Designing a minibinder for a stress-response A/B barrel protein

A loop tryptophan sits among strand residues and a helical face at the binding site of this target, a stress-response A/B barrel domain-containing protein from Bacteroidota. The binder is a three-helix minibinder of 72 residues. All structures and binding effects here are computed, not measured.

Target sequence: MKKIILILVIAMSSTAFSQAEPLEGPLVHTVLFWLDEPDNASNRADFEKAIKELMATNPQAIKSHLGRPASTEQRDVVDNSYTYLYMMTFANAKDEAAYQVDPTHLKFVESANHLWKKVVVYDSSAID

Starting binder: NNMSFPEQKKYLVETVADIIERIEKSGFKGPVVDQMLKELKPLLGKFKEAENQKDLDAALKDMEEIKAKYMI

Computed backbone of the complex, before any changes:
């Protein structure tokens, strides 16, 4: 009688998962714009050029994001009424205050201020 | 935090004065930024002349309108 010892090797697969990293820059400055004429292609191009120049040149911002209402599933809690969302991160409130009066921000306001009818800002601090 | 009227007034005067100074020292020129300064300078005067909380609250309403235009 040959006893075949079947050694069941259970391969424990280590689940490698990616954990979302915190945003660099603990002060998050989020700006929602409603353009006065959101369907005007020339106004959209002018706004996007101005804010992309701000993104490329501002020395206080650490990270930035420019977006439009996403193609996610519509739900009552999803507010897609805005034209653009712009997000910048800063090290602290002092850097955000310097941003507001920096020549790059002043140039953005100078070139684009006439394009929007409404702005909403959310400033938030990272929770440790 | 319950700042007294004199403390609130001092803070608001210093804040608006610092904003004006930084914009002027930036060297940036343009009609929109010039208009922003034309609106901020009378606001600074309103805070300096405020005699009570109602005066500060009225000037704070004006400040919020200016911020909504330019400080975004």
């Amino acid at each position: 009688m040959k006893k075949i010892i079947l050694i069941l090797v259970i391969a424990m697969s280590s689940t490698a998962f990616s954990q979302a990293e915190p945003l660099e820059g603990p002060l998050v400055h989020t700006v929602l714009f409603w353009l006065d004429e959101p369907d005007n292609a020339s106004n959209r191009a002018d706004f996007e050029k101005a804010i992309k120049e701000l993104m490329a040149t501002n020395p206080q911002a650490i990270k930035s994001h420019l977006g439009r209402p996403a193609s996610t599933e519509q739900r009552d809690v999803v507010d897609n009424s805005y034209t653009y969302l712009y997000m910048m991160t800063f090290a602290n409130a002092k850097d955000e205050a310097a941003y507001q009066v920096d020549p790059t921000h002043l140039k953005f306001v100078e070139s684009a201020n006439h394009l929007w009818k409404k702005v909403v800002v959310y400033d938030s601090s990272a929770i440790d | 935090n319950n700042m007294s009227f004199p403390e609130q007034k001092k803070y608001l005067v210093e804040t608006v004065a610092d904003i004006i100074e930084r914009i002027e020292k930036s060297g940036f020129k343009g009609p929109v930024v010039d208009q922003m300064l034309k609106e901020l300078k009378p606001l600074l005067g309103k805070f300096k002349e405020a005699e009570n909380q109602k005066d500060l609250d009225a000037a704070l309403k004006d400040m919020e309108e200016i911020k909504a235009k330019y400080m975004i």

The binder's first two helices and their connecting loop meet the target's helical face, while its tail reaches target Trp116. Each variant is built on and compared with the baseline, the best design so far. All mutations are in the binder.

1. What does I72P do at the end of the tail? It is predicted to improve binding and becomes the baseline. Like isoleucine, proline rests against target Phe33 and Trp116, with backbone hydrogen bonds to Gln100 and His105. It gives up packing with target Phe108 and Val119 but adds a bond to His29. Binder Ser26 and Tyr70 also lose packing, so a stiffer tail may be what helps.

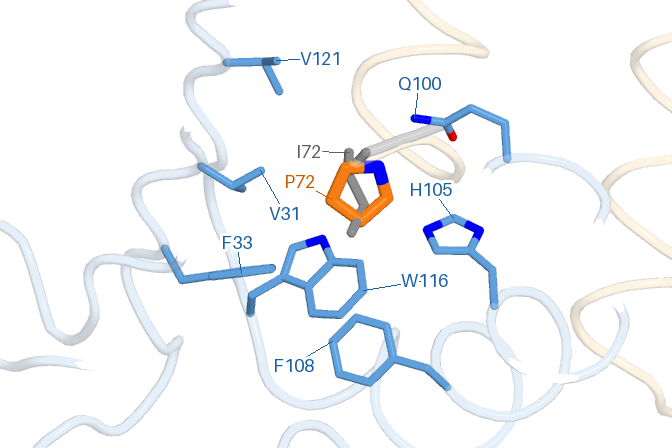
I72P near target Phe33, His105 and Trp116, with the old side chain gray, the new one orange and target residues blue. In every panel, a dashed line is a polar contact in that particular model; the text counts only contacts that most of the models share.

2. How do I19V in helix 1 and G30R in the following loop fare? The calculation strongly disfavors them. The original residues only graze target Val101 and Glu110, respectively, and the variant cannot be placed reliably on the target. The loop may need glycine's flexibility, though neither mutation is tested alone.

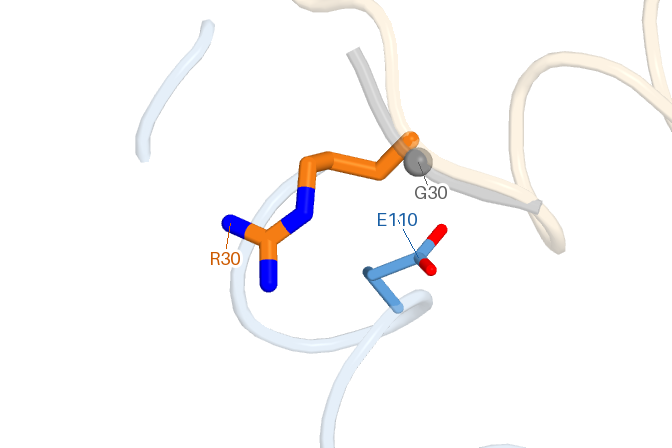
G30R beside target Glu110.

3. What about I19M with K69L in helix 3? The pair is predicted to impair binding. Position 19 still brushes target Val101, and position 69 keeps its backbone hydrogen bond to target Asn113. Binder Tyr70 gains packing while Met71 loses it, an exchange that does not clearly explain the decline.

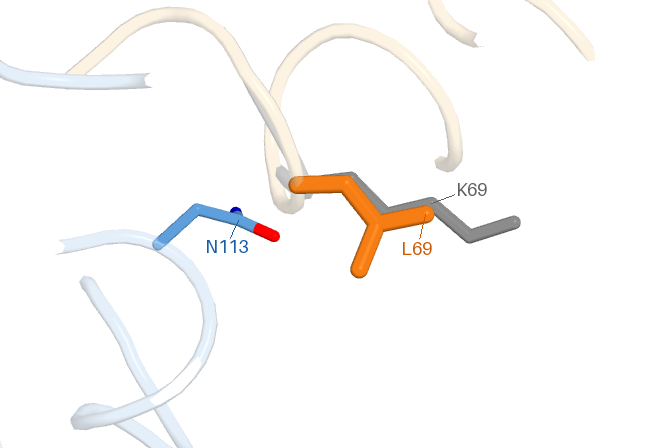
K69L beside target Asn113.

4. What happens with F28V in the loop and V33I in helix 2? They are favored by the calculation, and both are carried forward. Val28 keeps phenylalanine's contacts with target Leu106 and Lys107 but trades Glu110 for Pro103. Ile33 retains target Leu106 and the backbone bond to Glu110, and now also packs against that glutamate. The two may cover this helix more snugly, although binder Ile23 and Met71 lose contacts.

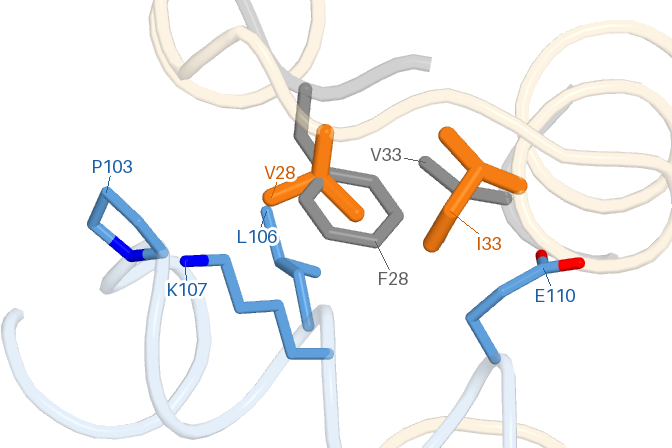
F28V and V33I with target Pro103, Leu106, Lys107 and Glu110.

5. How does R22A in helix 1 combine with G30Q? The combination is predicted to be very harmful. Alanine loses arginine's packing against target Val101, and glutamine only skims target Pro103, Leu106, Lys107 and Glu110. Binder Val28 parts from target Lys107, while binder Ala68 gains a backbone bond to target Trp116. Replacing Gly30 may again disturb the loop.

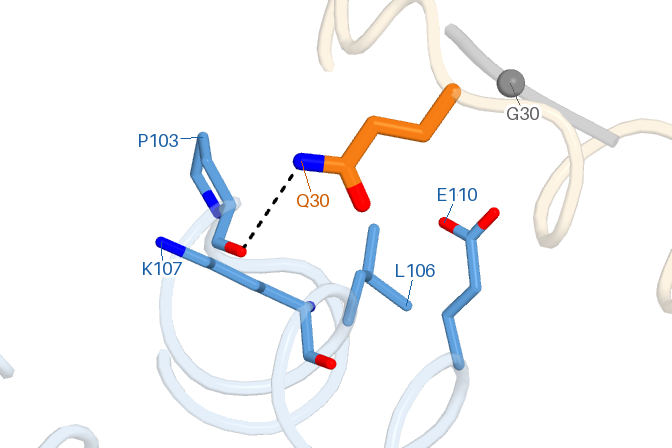
G30Q near target Pro103, Leu106, Lys107 and Glu110, with the old binder laid onto the new pose.

6. What does P72Y change? Predicted binding stays about the same, so proline remains. The larger ring adds packing with target Phe108, Val109 and Val119. Hydrogen bonds form to target Tyr99 and Asn113, while the one to His29 disappears. A wider footprint brings no computed advantage here.

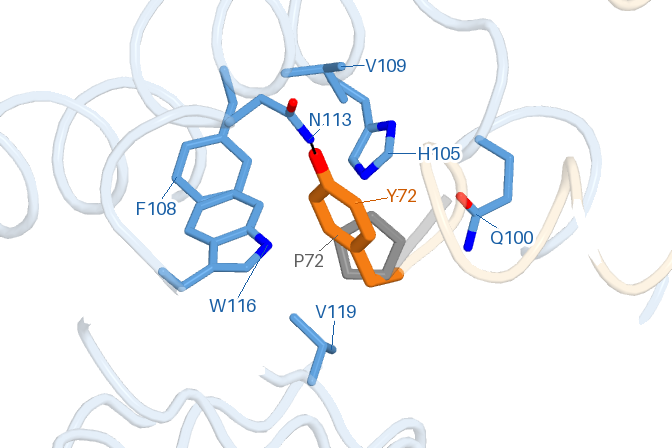
P72Y among target Phe108, Val109, Asn113, Trp116 and Val119.

7. And M71Y, one residue earlier in the tail? It is disfavored by the calculation. Methionine lightly touches target Gln100 and His105 in the baseline, whereas tyrosine packs against Gln100. That firmer contact does not explain the result, though a rigid ring may suit the tail less than a flexible chain.

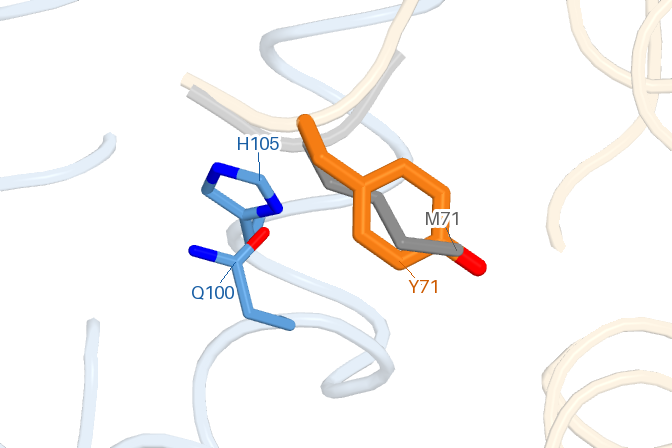
M71Y beside target Gln100 and His105.

8. What comes of K69T with P72H? They are predicted to be harmless but no better, and neither is kept. Threonine loses the backbone bond to target Asn113. Histidine keeps target Trp116 and the bonds to His29 and Gln100, gaining Val119 while releasing Phe33 and His105. Binder Met71 regains packing, and these shifts may cancel out.

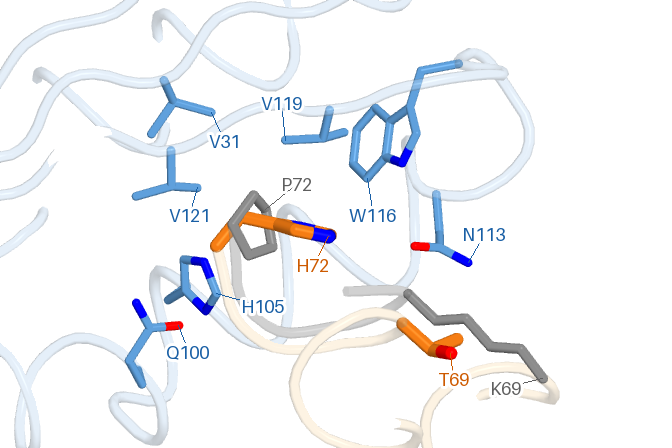
P72H and K69T with target Gln100, Asn113, Trp116 and Val119.

9. How do V32G in helix 2 and P72R compare with the baseline? They are predicted to impair binding severely. Glycine keeps the backbone bond to target Glu110 but loses valine's packing with Val109, Glu110 and Asn113. Binder Lys69 also loses its bond to target Asn113. Arginine leaves target Phe33 yet preserves proline's backbone bonds, making the missing valine the likelier, though unproven, cause.

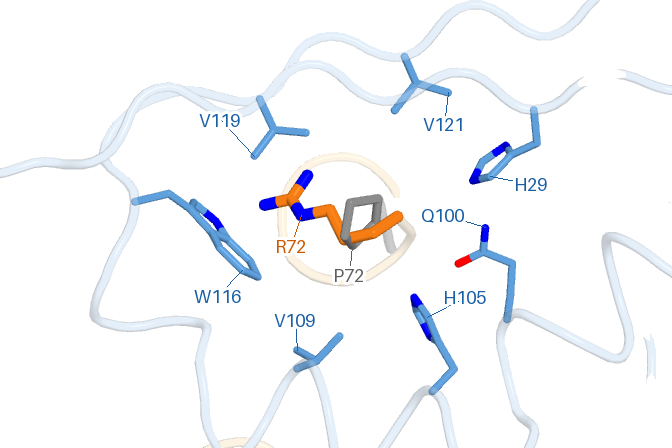
P72R among target His29, Gln100, His105, Trp116 and Val119.

10. What is the effect of N1Q at the start of the chain? The calculation is essentially indifferent, and the baseline stands. Neither amide side chain makes lasting contact with the target.

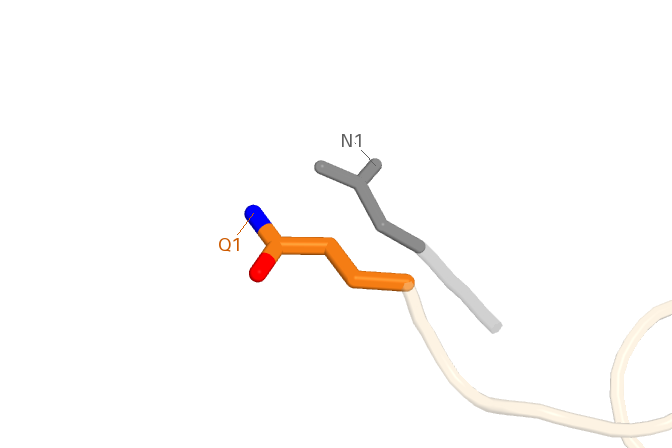
N1Q, with no target residue close enough to be drawn.

11. What follows from V28E with V32H? This variant is heavily disfavored by the calculation. The two valines cover the target helix from Pro103 to Asn113, and polar replacements plausibly suit that surface poorly. The modelled complex is too uncertain to show new contacts.

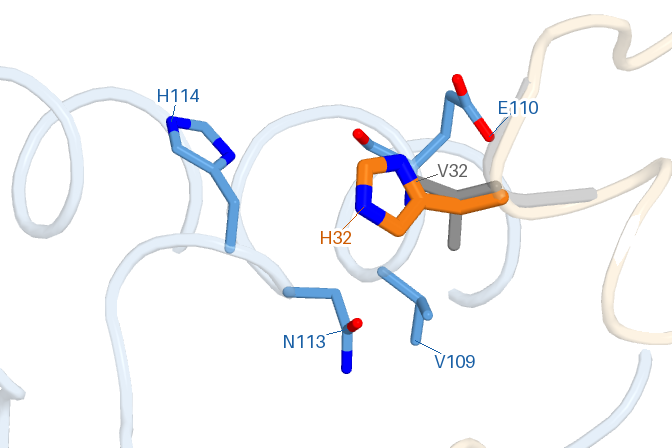
V32H near target Val109, Glu110, Asn113 and His114.

12. What about V28Q and V32D at the same positions? Together they are predicted to be very harmful. Glutamine retains all of Val28's packing partners. Aspartate keeps the backbone bond but loses target Val109 and Asn113 and brings a negative charge close to Glu110. Repulsion and lost packing probably both contribute.

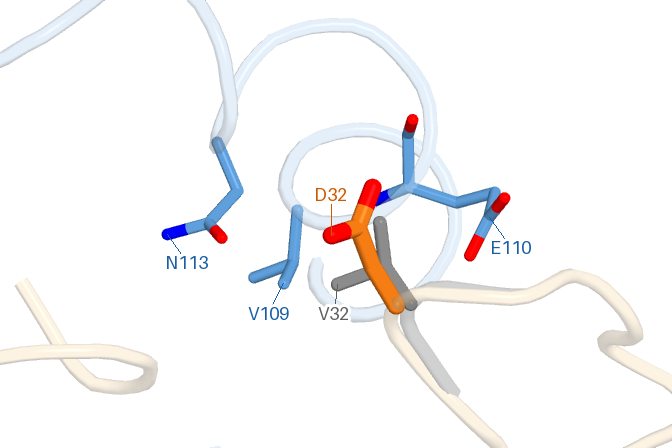
V32D near target Val109, Glu110 and Asn113.

13. How does V32P fare alongside K69Y? The calculation disfavors this pair by a wide margin. Proline keeps valine's packing partners, and tyrosine keeps the backbone bond to target Asn113. However, proline has no amide hydrogen, and binder positions 32 and 33 both lose their backbone bonds to target Glu110. This suggests that the glutamate anchors the start of helix 2.

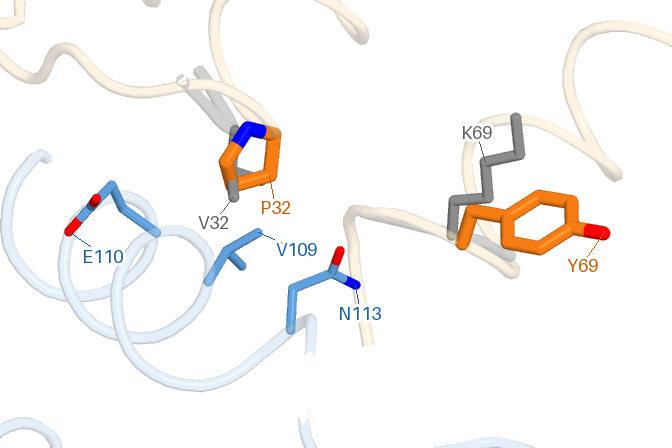
V32P and K69Y with target Val109, Glu110 and Asn113.

14. What do R22G in helix 1 and K67E in helix 3 do? They are predicted to be helpful, and both enter the baseline. Glycine only grazes target Val101, where arginine packs, and position 67 has no stable target contact either way. Binder Met71 regains packing with target Gln100, but other variants do that without benefit, so the contacts leave the gain unexplained.

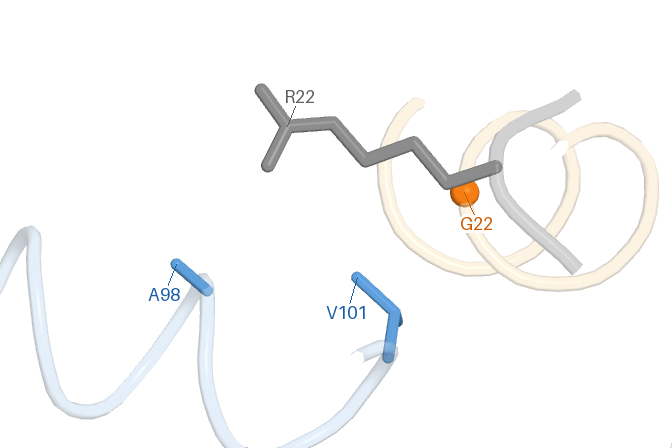
R22G near target Ala98 and Val101.

15. What happens when helix 1 receives I23W? The mutation is predicted to impair binding. Tryptophan keeps isoleucine's contact with target Leu106 and adds Val101, while binder Met36, Tyr70 and Pro72 also gain packing. The contacts give no clear reason, although the bulky ring may strain the fit.

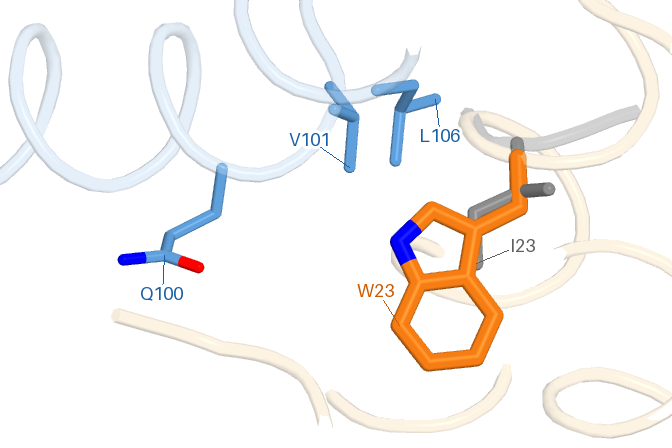
I23W near target Gln100, Val101 and Leu106.

16. How about P31E in helix 2 with M63Y in helix 3? The predicted effect is neutral, and neither is adopted. Glutamate forms a backbone bond to target Glu110, which proline merely brushes, but their like charges may offset the benefit. Position 63 stays out of the interface.

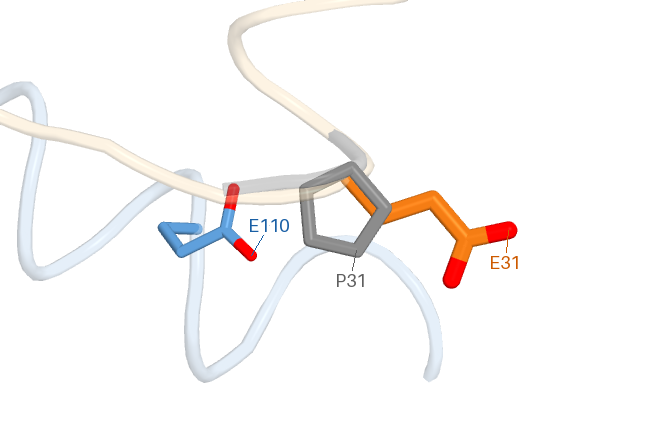
P31E beside target Glu110.

17. What results from I23M with Y70F in helix 3? The pair is predicted to be harmless, leaving the baseline unchanged. Methionine sits against target Leu106 as isoleucine does, while the ring at position 70 shifts from target Val109 to Asn113. Both mutations roughly preserve size and hydrophobicity, which may explain the tolerance.

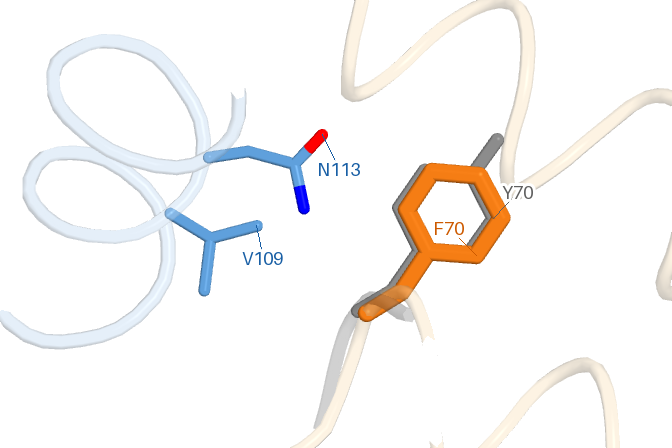
Y70F near target Val109 and Asn113.

18. What does M71V do in the tail? It is predicted to impair binding greatly. Valine still packs against target Gln100, but binder Val32 loses contact with target Val109. As with tyrosine, a less flexible side chain may seat the tail less well than methionine does.

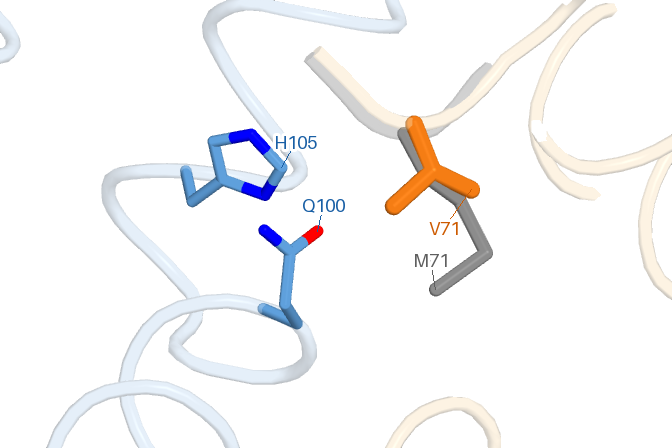
M71V beside target Gln100 and His105.

The best design is variant 14, which carries R22G, F28V, V33I, K67E and I72P. It is predicted to bind far better than the start, and its interface is modelled with confidence.

Final binder: NNMSFPEQKKYLVETVADIIEGIEKSGVKGPVIDQMLKELKPLLGKFKEAENQKDLDAALKDMEEIEAKYMP

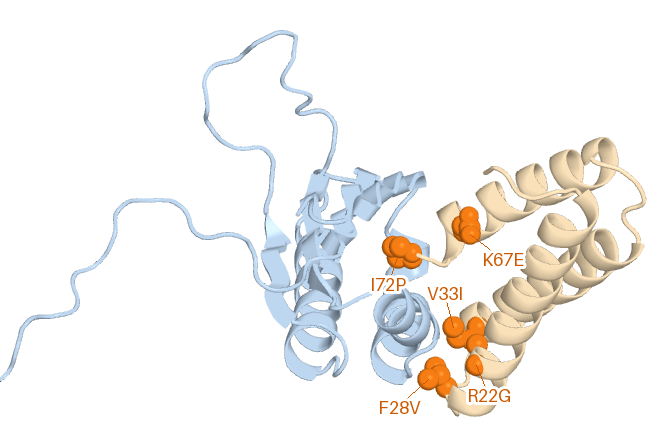
The final complex, with the target pale blue, the binder pale orange and side chains that differ from the start as orange spheres.

What, then, does this target want from a binder? Along its helical face, the predictions favor modest hydrophobic side chains: binder Ile23, Val28 and Ile33 around target Leu106, and binder Val32 against target Val109, Glu110 and Asn113. They also favor backbone amides at binder positions 32 and 33 that are free to bond with target Glu110. In the tail, they favor flexible Met71 against target Gln100, followed by a ring at position 72 that meets target Trp116, with proline and tyrosine doing about equally well.

The predictions argue against tryptophan at binder position 23 and tyrosine or valine at 71. They also discourage replacing Gly30, or putting glycine, histidine, aspartate or proline at 32, although that evidence comes only from paired mutations. Extra contacts alone do not reliably improve predicted binding.